# Side-chain replacements in a minibinder against the pyruvate dehydrogenase E1 alpha subunit

The starting design was a 70-residue, three-helix minibinder set against the alpha subunit of a bacterial pyruvate dehydrogenase E1 component. All structures and outcomes described here were predicted by a model, and none was measured.

Target sequence: MMFCTGLTKRLLSTICSIRKRRGGMRLKREALQSSIAGTKDIGRKEVLHVNLTNESVLSAYKHMLFMRRLEEKVGQLYGMGLIRGFCHLYIGQEAVAAGMYSVLQPSDSVITSYREHGFALSSGESPGKIIAELLGRSTGSSKGKGGSMHIFNVQKNFYGGHGIVGAQVPIGTGIAFANKYKANGGVVFTCLGDGAINQGQVYEAFNMAALWKLPVVYVVENNEYAMGTSVARSSYVSDLYKRGESCGVPGRRVDGMDLFEVIREVSQAAAHCREGNGPILLEMKTYRYRGHSMSDPAKYRTREEVEEIRNNRDPLCIVKSHILEHNMASEEVLTTWEKEIRDEIKKAVEFAEGCPEPSVEELYTDVYK

Starting binder: SEAERILEYLIDVAEKYPDDDEVLRAALYRGLSTSSRAYRKAIDEGSSSEKIREYRNVVILTIINYRILF

A model of the two together, with the target as the first chain:
């Protein structure tokens, strides 16, 4: 049980006593109850429609494009040997991050998988600081130390990095508990990989979240390889969205390559949580085009077929086609955005390359923050 | 244990300075930094699952208490 020691109970009791003396809990509960009552019908319908305006689609596309170009630049830097350690490039996740952040409210929190650059960018981290962190520079998001700076982003409701590796699910569940205790309306989006969902601590968290009706959306990434993976794997050998059912956590599968489906499903999941209905599990199904589909050189004249699959499955291409077909923006505007983003990333790299490496003393400065 | 010392430190500060948000925030942040570092170290060294779980619980508790106050 997470709170079974005498010291843990004493700390929680002391902190809760301090909170009660401030009187904020009662007032926030009354404000939350009034807000819920006033938005009961509106919350379900208006949440579904809030992120589908032309302006919101255009904003989401521009952000997705930025994430893609940033990840491509990170891949170049990694190939040049400038990035230390493991660097996993997660091209194809842009619709998941952009869709989630389109739904977020100021009181919401995001707990990410390890080294998720797109989520860090979406949380408001500057691209220059993200790159400086990857290059091991002292002005990076974690001052070149990895992990500890993401913990510092607690005031921004963004949690990630080395210091919480393997604890993302219980941390997200705990933040949802605090949000419900404070009655602040905050929803927690907790990201986990398909390997993590097999851990016993996940099911302990699911049980608690369901029992206490906690406002947490568990987001499990199902990273299928591009078309050409084995039929057994692509035929849903593991239905991850069902893993919470026995614990009282309903689940839904989401096409993570489709921005509009992500926005709809995340909006519904957030509303479910804000209405006090407890947790929900979303399985984000994504595709990566790499490896096995390019192993058939006898069909190399099917280059148009490979390109068409990439164009039909690439979340950027899907949204771009939607924008052009509905005359939301001209091709010239989209070309201008490409140039602007390229220039901003170039400046971010120049900033990061100009940053100093941390001294030995600087490696220990985060102890007191 | 070190986990117990972190909890005792946080309790002591919370009891001594219940109305001082800057001190409380600094203490909880320090407790979070210390416990997350110990948690990562325990994992990297291959410590017992009990020790890893103990530090994990301190990290979780510290974040929860920070969010309750702030």
């Amino acid at each position: 049980m997470m709170f079974c020691t005498g010291l843990t109970k004493r700390l929680l009791s002391t902190i809760c006593s301090i909170r009660k003396r401030r009187g904020g809990m009662r007032l926030k509960r009354e404000a939350l109850q009034s807000s819920i009552a006033g938005t009961k019908d509106i919350g379900r319908k208006e949440v579904l429609h809030v992120n589908l305006t032309n302006e919101s689609v255009l904003s989401a596309y521009k952000h997705m494009l930025f994430m893609r170009r940033l990840e491509e630049k990170v891949g170049q830097l990694y190939g040049m040997g400038l990035i230390r350690g493991f660097c996993h490039l997660y091209i194809g996740q842009e619709a998941v991050a952009a869709g989630m952040y389109s739904v977020l409210q100021p009181s919401d929190s995001v707990i990410t998988s390890y080294r998720e650059h797109g989520f860090a960018l979406s949380s408001g981290e500057s691209p220059g600081k993200i790159i400086a962190e990857l290059l091991g520079r002292s002005t990076g998001s974690s001052k070149g130390k990895g992990g500890s700076m993401h913990i510092f982003n607690v005031q921004k409701n963004f949690y990630g990095g080395h210091g919480i590796v393997g604890a993302q699910v219980p941390i997200g569940t705990g933040i949802a508990f605090a949000n419900k205790y404070k009655a602040n309306g905050g929803v927690v989006f907790t990201c986990l990989g398909d390997g993590a969902i097999n851990q016993g601590q996940v099911y302990e968290a699911f049980n608690m979240a369901a029992l206490w009706k906690l406002p947490v959306v568990y987001v499990v990434e199902n990273n299928e390889y591009a078309m050409g993976t084995s039929v057994a794997r692509s035929s849903y050998v593991s239905d991850l969205y069902k893993r919470g059912e026995s614990c009282g956590v309903p689940g839904r599968r989401v096409d993570g390559m489709d921005l509009f489906e992500v926005i709809r499903e995340v909006s519904q999941a957030a509303a479910h949580c804000r209405e006090g209905n407890g947790p929900i599990l979303l399985e984000m199904k994504t595709y990566r085009y790499r490896g096995h589909s390019m192993s058939d050189p006898a069909k190399y004249r099917t280059r148009e077929e490979v390109e068409e699959i990439r164009n039909n499955r690439d979340p950027l291409c899907i949204v771009k086609s939607h924008i052009l077909e509905h005359n939301m923006a001209s091709e010239e505007v989209l070309t201008t955005w490409e140039k602007e983003i390229r220039d901003e990333i170039k400046k971010a790299v120049e900033f990061a390359e100009g940053c100093p490496e941390p001294s030995v003393e600087e490696l220990y400065t985060d102890v007191y923050k | 244990s070190e986990a117990e010392r972190i909890l005792e430190y946080l309790i002591d500060v919370a009891e001594k300075y219940p109305d001082d948000d800057e001190v409380l925030r600094a203490a909880l942040y320090r407790g979070l930094s210390t416990s997350s570092r110990a948690y990562r170290k325990a994992i990297d060294e291959g410590s017992s699952s009990e020790k890893i779980r103990e530090y994990r619980n301190v990290v979780i508790l510290t974040i929860i208490n920070y969010r309750i106050l702030f």

Binder helix 1 lay along target Leu7, Arg10 and Leu11, while helix 2 reached target Ile164 and Ala167. Helix 3 presented a row of isoleucines and leucines to the target's N-terminal region and its helix around Ile171 and Ala178. Each mutant was compared with the parent, the best design up to that point, and its replacements were kept only if it did better.

## Helix 2 and the hydrophobic face of helix 3

Glu15Leu + Tyr39Asn scored below the parent. Glu15 had formed a salt bridge with target Arg10, and Tyr39 had rested on target Ile164 and Ala167 while hydrogen-bonding to the Val165 backbone. Losing the charge, the ring or both may have been responsible, but the mutant could not be placed reliably on the target.

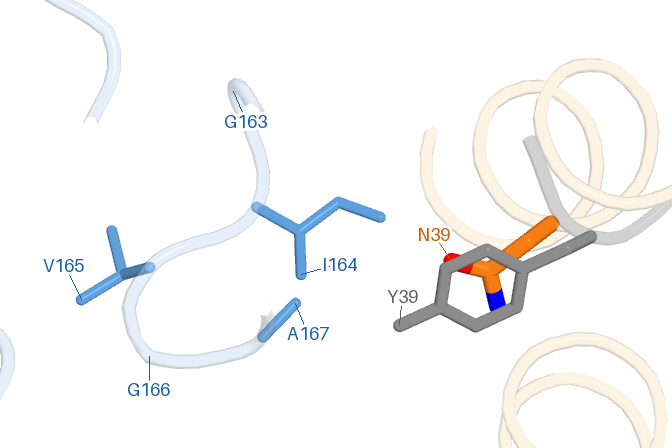
Tyr39Asn is shown with the old side chain in gray, the new one in orange and target residues Gly163 to Ala167 in blue. These views use one predicted model apiece and draw its polar contacts as dashes; only those that persist from model to model count as bonds in the text.

Ile64Phe + Asn65Ala left predicted affinity about the same. The binder shifted, and position 64 exchanged target Phe3 and Gly174 for Leu12, Phe177 and Ala178. Ala65 kept only target Ile15, where the asparagine had also reached Leu11 and Leu12. The shift may have made room for the larger ring.

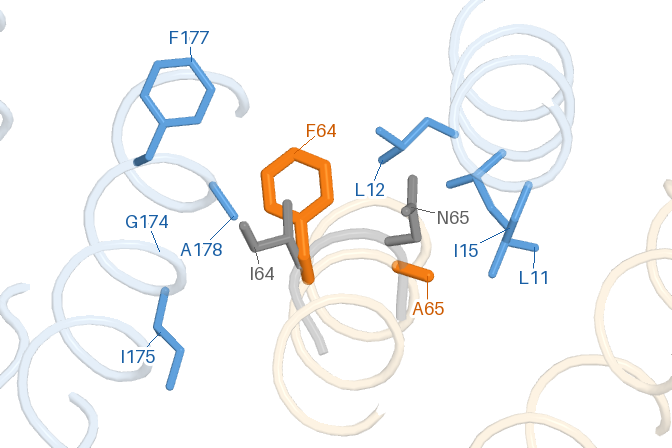
Ile64Phe + Asn65Ala is shown among target Leu12, Ile15, Phe177 and Ala178.

With Arg40Lys + Ile63Ser, computed binding held steady. Position 40 moved from target His162 to His150 and Ile164, and the small, polar Ser63 retained target Ile175 but lost Ile171. Binder Val59 picked up that contact, perhaps compensating.

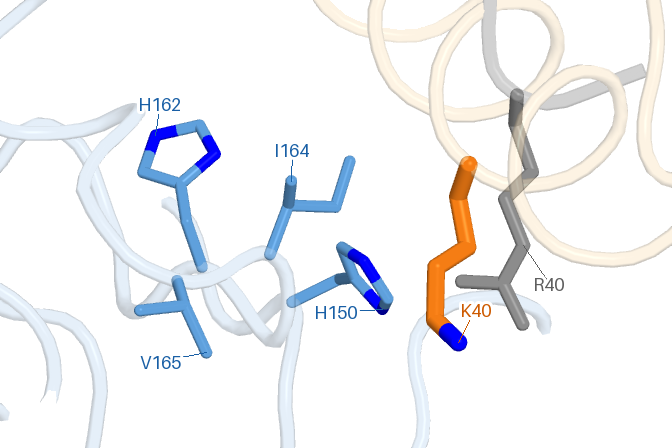
Arg40Lys is shown beside target His150, His162 and Ile164.

Leu61Ser raised predicted affinity sharply, and this mutant became the parent. In the middle of helix 3, the leucine had touched target Phe3, Thr8 and Leu11, whereas serine touched only Thr8. Binder Ile60 lost target Met2, but binder Leu7 gained target Thr8, binder Leu32 reached target Phe152, and binder Asp19 formed a salt bridge with target Arg21. The bulky leucine had plausibly kept the other helices from settling against the target.

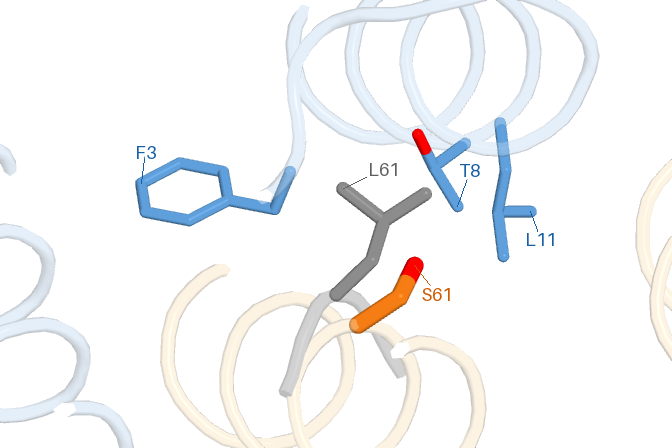
Leu61Ser is shown facing target Phe3, Thr8 and Leu11.

Ser35Ala scored level with the new parent. Neither side chain at this helix 2 position made lasting contact with the target, so the hydroxyl apparently contributed little.

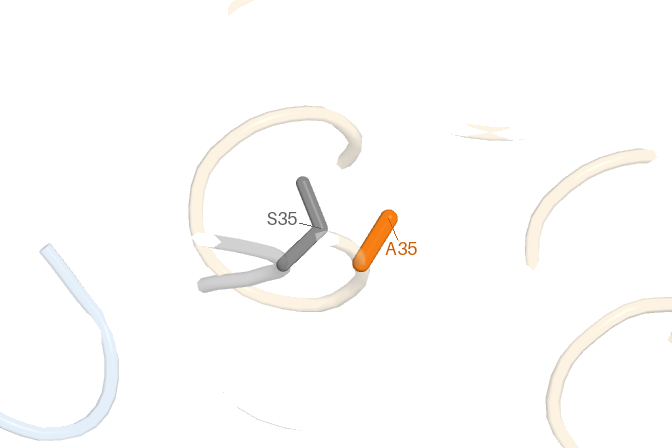
Ser35Ala is shown with no target residue near enough to draw.

The modelled interface improved with Ile60Val + Asn65Ala, and both replacements were carried forward. Val60 stayed on target Pro170 and Ile171 but released Phe3, and Ala65 again kept only target Ile15. Binder Ile64 gained target Leu12, binder Tyr29 reached target Val154, and binder Ile68 made a backbone hydrogen bond to target Arg19. Smaller side chains may have let helix 3 seat more closely, although neither replacement was tested alone.

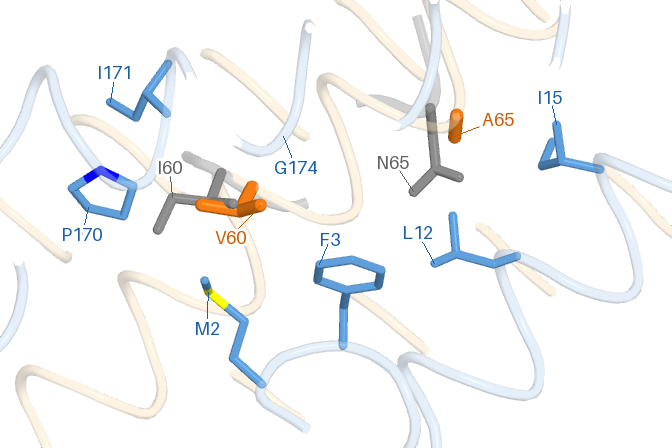
Ile60Val + Asn65Ala is shown with target Phe3, Ile15, Pro170 and Ile171.

## Polar and aromatic positions around the core

Ser33Glu made no appreciable difference to computed binding. Like the serine, the glutamate on helix 2 found no stable partner on the target. Binder Tyr29 lost target Val154 at no evident cost.

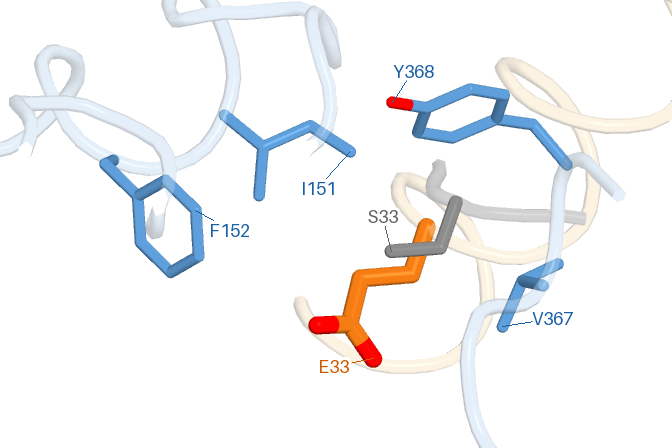
Ser33Glu is shown with target Ile151, Phe152, Val367 and Tyr368.

Arg67Tyr was about as likely to bind as the parent, by the model. Near the end of helix 3, tyrosine preserved the hydrogen bonds to target Asn157 and Tyr159 and the backbone bond to Lys182, and it leaned on target Tyr159 and Ile175 instead of Ala178. Removing the positive charge near target Lys182 brought no net gain, suggesting that any repulsion was minor.

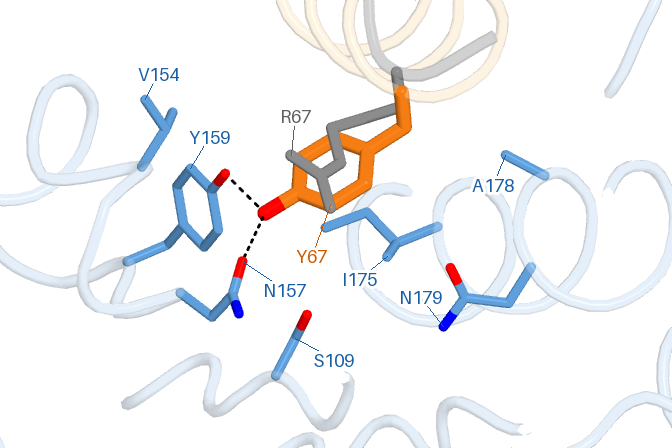
Arg67Tyr is shown among target Asn157, Tyr159, Ile175 and Ala178.

Predicted affinity was essentially unchanged by Glu15Ala. The helix 1 salt bridge to target Arg10 disappeared, and alanine only grazed target Thr14. The bridge therefore seemed dispensable, and its loss alone was unlikely to explain the earlier result with Glu15Leu + Tyr39Asn.

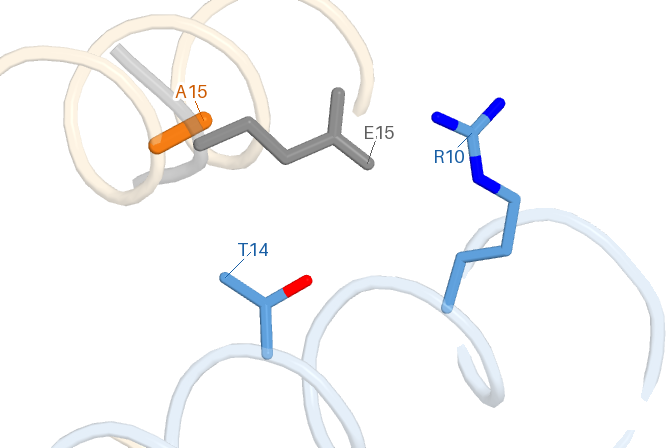
Glu15Ala is shown next to target Arg10 and Thr14.

Glu4Tyr + Arg56Tyr sent computed binding steeply down. Position 4 lay against target Leu7 before and after. Arg56, on helix 3, had made a hydrogen bond to target Gln201 and a salt bridge to Glu204. Tyr56 lost both, instead bonding to the backbone of target Ala167 and lying against Pro170 and Ile171. The missing charge pair was a likely cause, though a cost from Glu4Tyr could not be excluded.

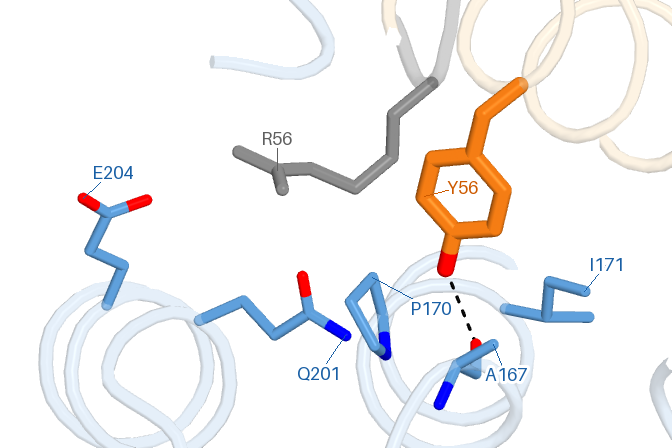
Arg56Tyr is shown with target Ala167, Pro170, Gln201 and Glu204.

Tyr39Trp + Arg40Gln scored above the parent and took its place. In the parent, Tyr39 touched only target Ala167, whereas the larger indole covered Ile164 as well. Gln40 remained on target Ile164. Binder Arg53 gained a salt bridge to target Glu204 and binder Ile63 reached target Ile151, while binder Arg67 lost its hydrogen bond to target Asn157. Fuller coverage of this nonpolar patch could explain the gain, but the tryptophan was not tested separately here.

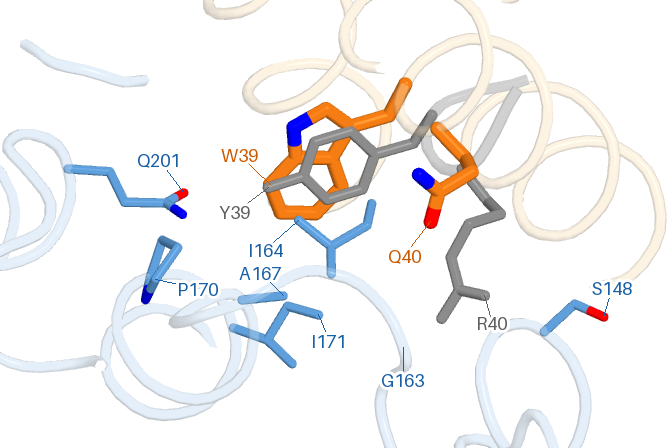
Tyr39Trp + Arg40Gln is shown near target Gly163, Ile164 and Ala167.

## Helix 3 and its neighbours on helix 2

The modelled interface was no better or worse with Ile64Ala + Arg67Val. Ile64 had sat among target Phe3, Leu12, Gly174 and Phe177, of which alanine kept only Phe3. Val67 gave up a hydrogen bond to target Asn179 but added nonpolar contact with Ile175, which may have offset the lost packing.

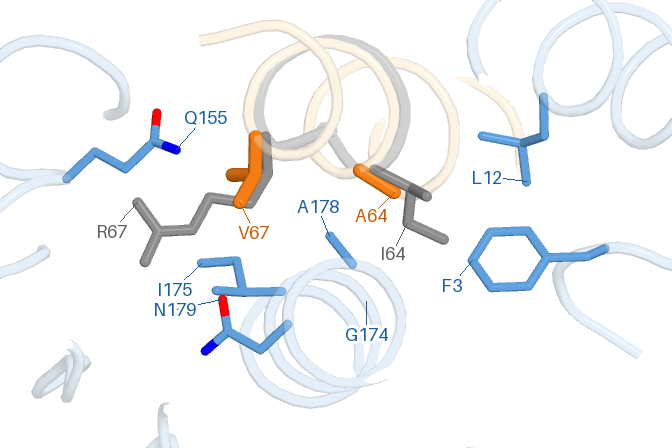
Ile64Ala + Arg67Val is shown with target Phe3, Leu12, Ile175 and Asn179.

With Ile64Tyr + Leu69Trp, predicted affinity fell sharply. Ile64 had occupied a largely hydrophobic site, and Leu69 had lain against target Ile15 and Ile18. The mutant had no dependable binding position, so its contacts could not explain the result. Crowding by the large rings or burial of the tyrosine hydroxyl remained possible causes.

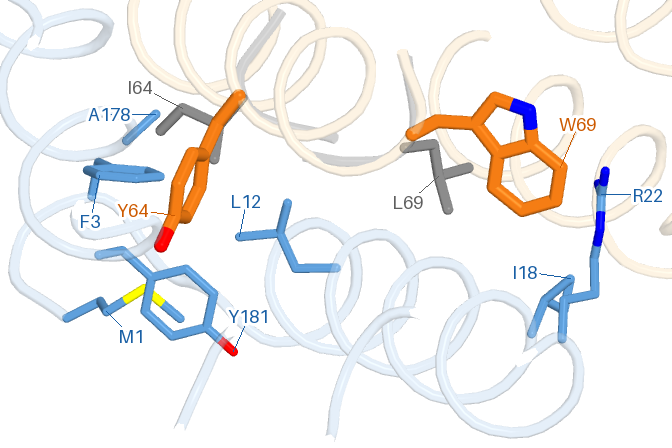
Ile64Tyr + Leu69Trp is shown among target Phe3, Leu12, Ile18 and Tyr181.

Gln40Arg + Ile64Val scored on a par with the parent. The restored arginine touched target Ile164, as glutamine had, and Val64 lost target Phe3 but held Leu12, Gly174 and Phe177. A shorter branched side chain thus appeared adequate. Tolerance of the reversion also hinted that Trp39 had mattered more than Gln40 in the earlier gain.

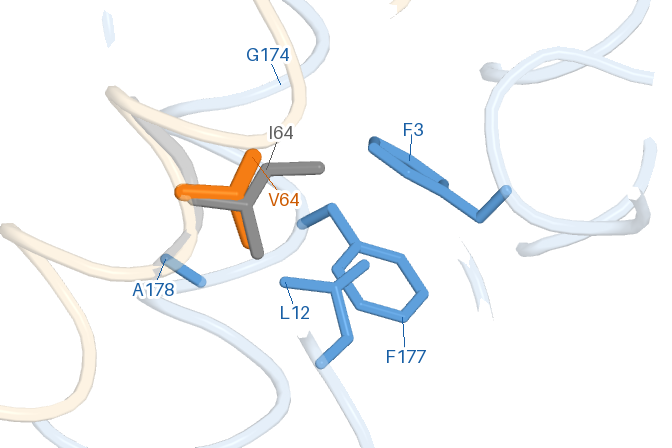
Ile64Val is shown facing target Phe3, Leu12, Gly174 and Phe177.

Computed binding stayed about where it was with Ile63Met + Arg67Gln. The flexible methionine retained target Ile151, Ile171 and Ile175 and added Tyr159. Gln67 kept the hydrogen bond to target Asn179 and formed another to Tyr159, without placing a charge near Lys182. These extra contacts brought no clear advantage.

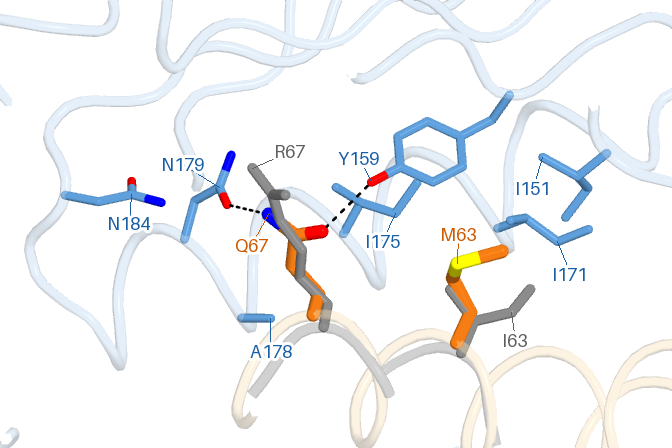
Ile63Met + Arg67Gln is shown with target Ile151, Tyr159, Ile175 and Asn179.

Val60Ile + Ile64Ala was less likely to bind than the parent, by the model. In this parent Val60 touched target Phe3, Pro170 and Ile171, but isoleucine kept only Pro170, and Ala64 merely brushed its site. Binder Tyr29, Ile63 and Arg67 also lost packing contacts. Since Ile64Ala had been tolerated alongside Arg67Val, its effect may have depended on its partner, or the added bulk at position 60 may have been responsible.

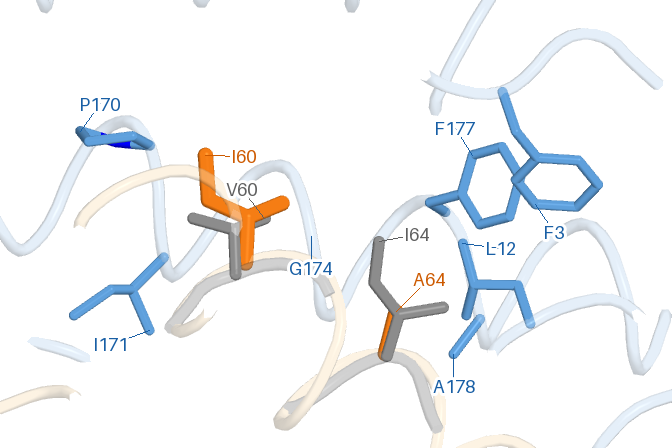
Val60Ile + Ile64Ala is shown with target Phe3, Pro170, Ile171 and Phe177.

With Tyr29Ser + Arg56Asn, the modelled interface deteriorated markedly. Tyr29 had rested on target Phe152, and Arg56 had run along target Pro170 and Gln201 to pair with Glu204. Neither shorter side chain maintained any target contact. Both mutants lacking Arg56 thus scored far below their parents, which implicated its reach and charge, although each carried a second replacement.

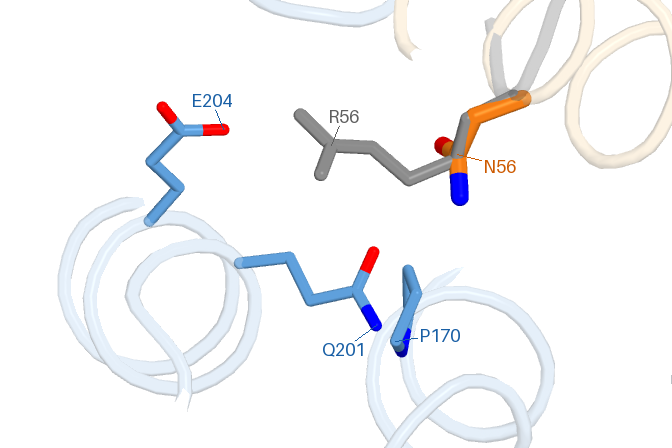
Arg56Asn is shown beside target Pro170, Gln201 and Glu204.

## The interface as a whole

The best design overall carried Tyr39Trp + Arg40Gln + Ile60Val + Leu61Ser + Asn65Ala. It scored far above the starting design, and its interface was predicted with confidence.

Final binder: SEAERILEYLIDVAEKYPDDDEVLRAALYRGLSTSSRAWQKAIDEGSSSEKIREYRNVVVSTIIAYRILF

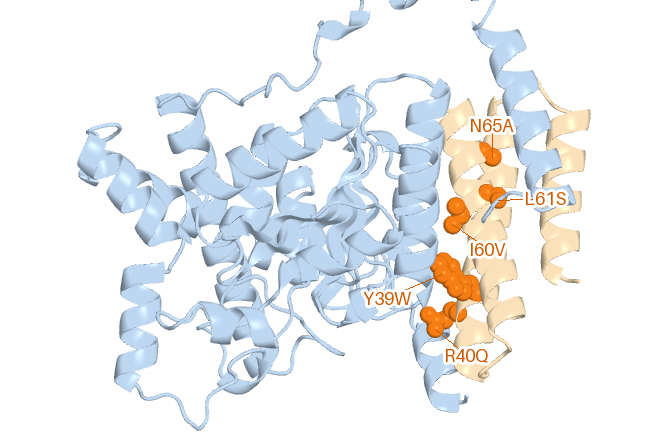
The final complex is shown with the target in pale blue, the binder in pale orange and the side chains that differ from the start as orange spheres.

The predictions favored a binder whose helix 3 was hydrophobic without being bulky. Aliphatic residues at binder positions 60, 63, 64, 68 and 69 formed the core, supported by binder Leu7, Leu10 and Ile11 on the target's N-terminal helix. The clearest preference was for a small residue, serine, at position 61, while valine at 60 and alanine at 65 were favored as a pair.

Around that core, the predictions pointed to a large aromatic at position 39 over target Ile164 and Ala167, an arginine at 56 reaching target Glu204, and possibly a ring at 29 against target Phe152, all inferred from paired replacements. Positions 33, 35, 40 and 67 tolerated the alternatives tried, and position 15 accepted alanine. The changes to avoid, by the model, were removing Arg56, placing large aromatics at 64 and 69 together, and enlarging position 60 while cutting 64 back to alanine.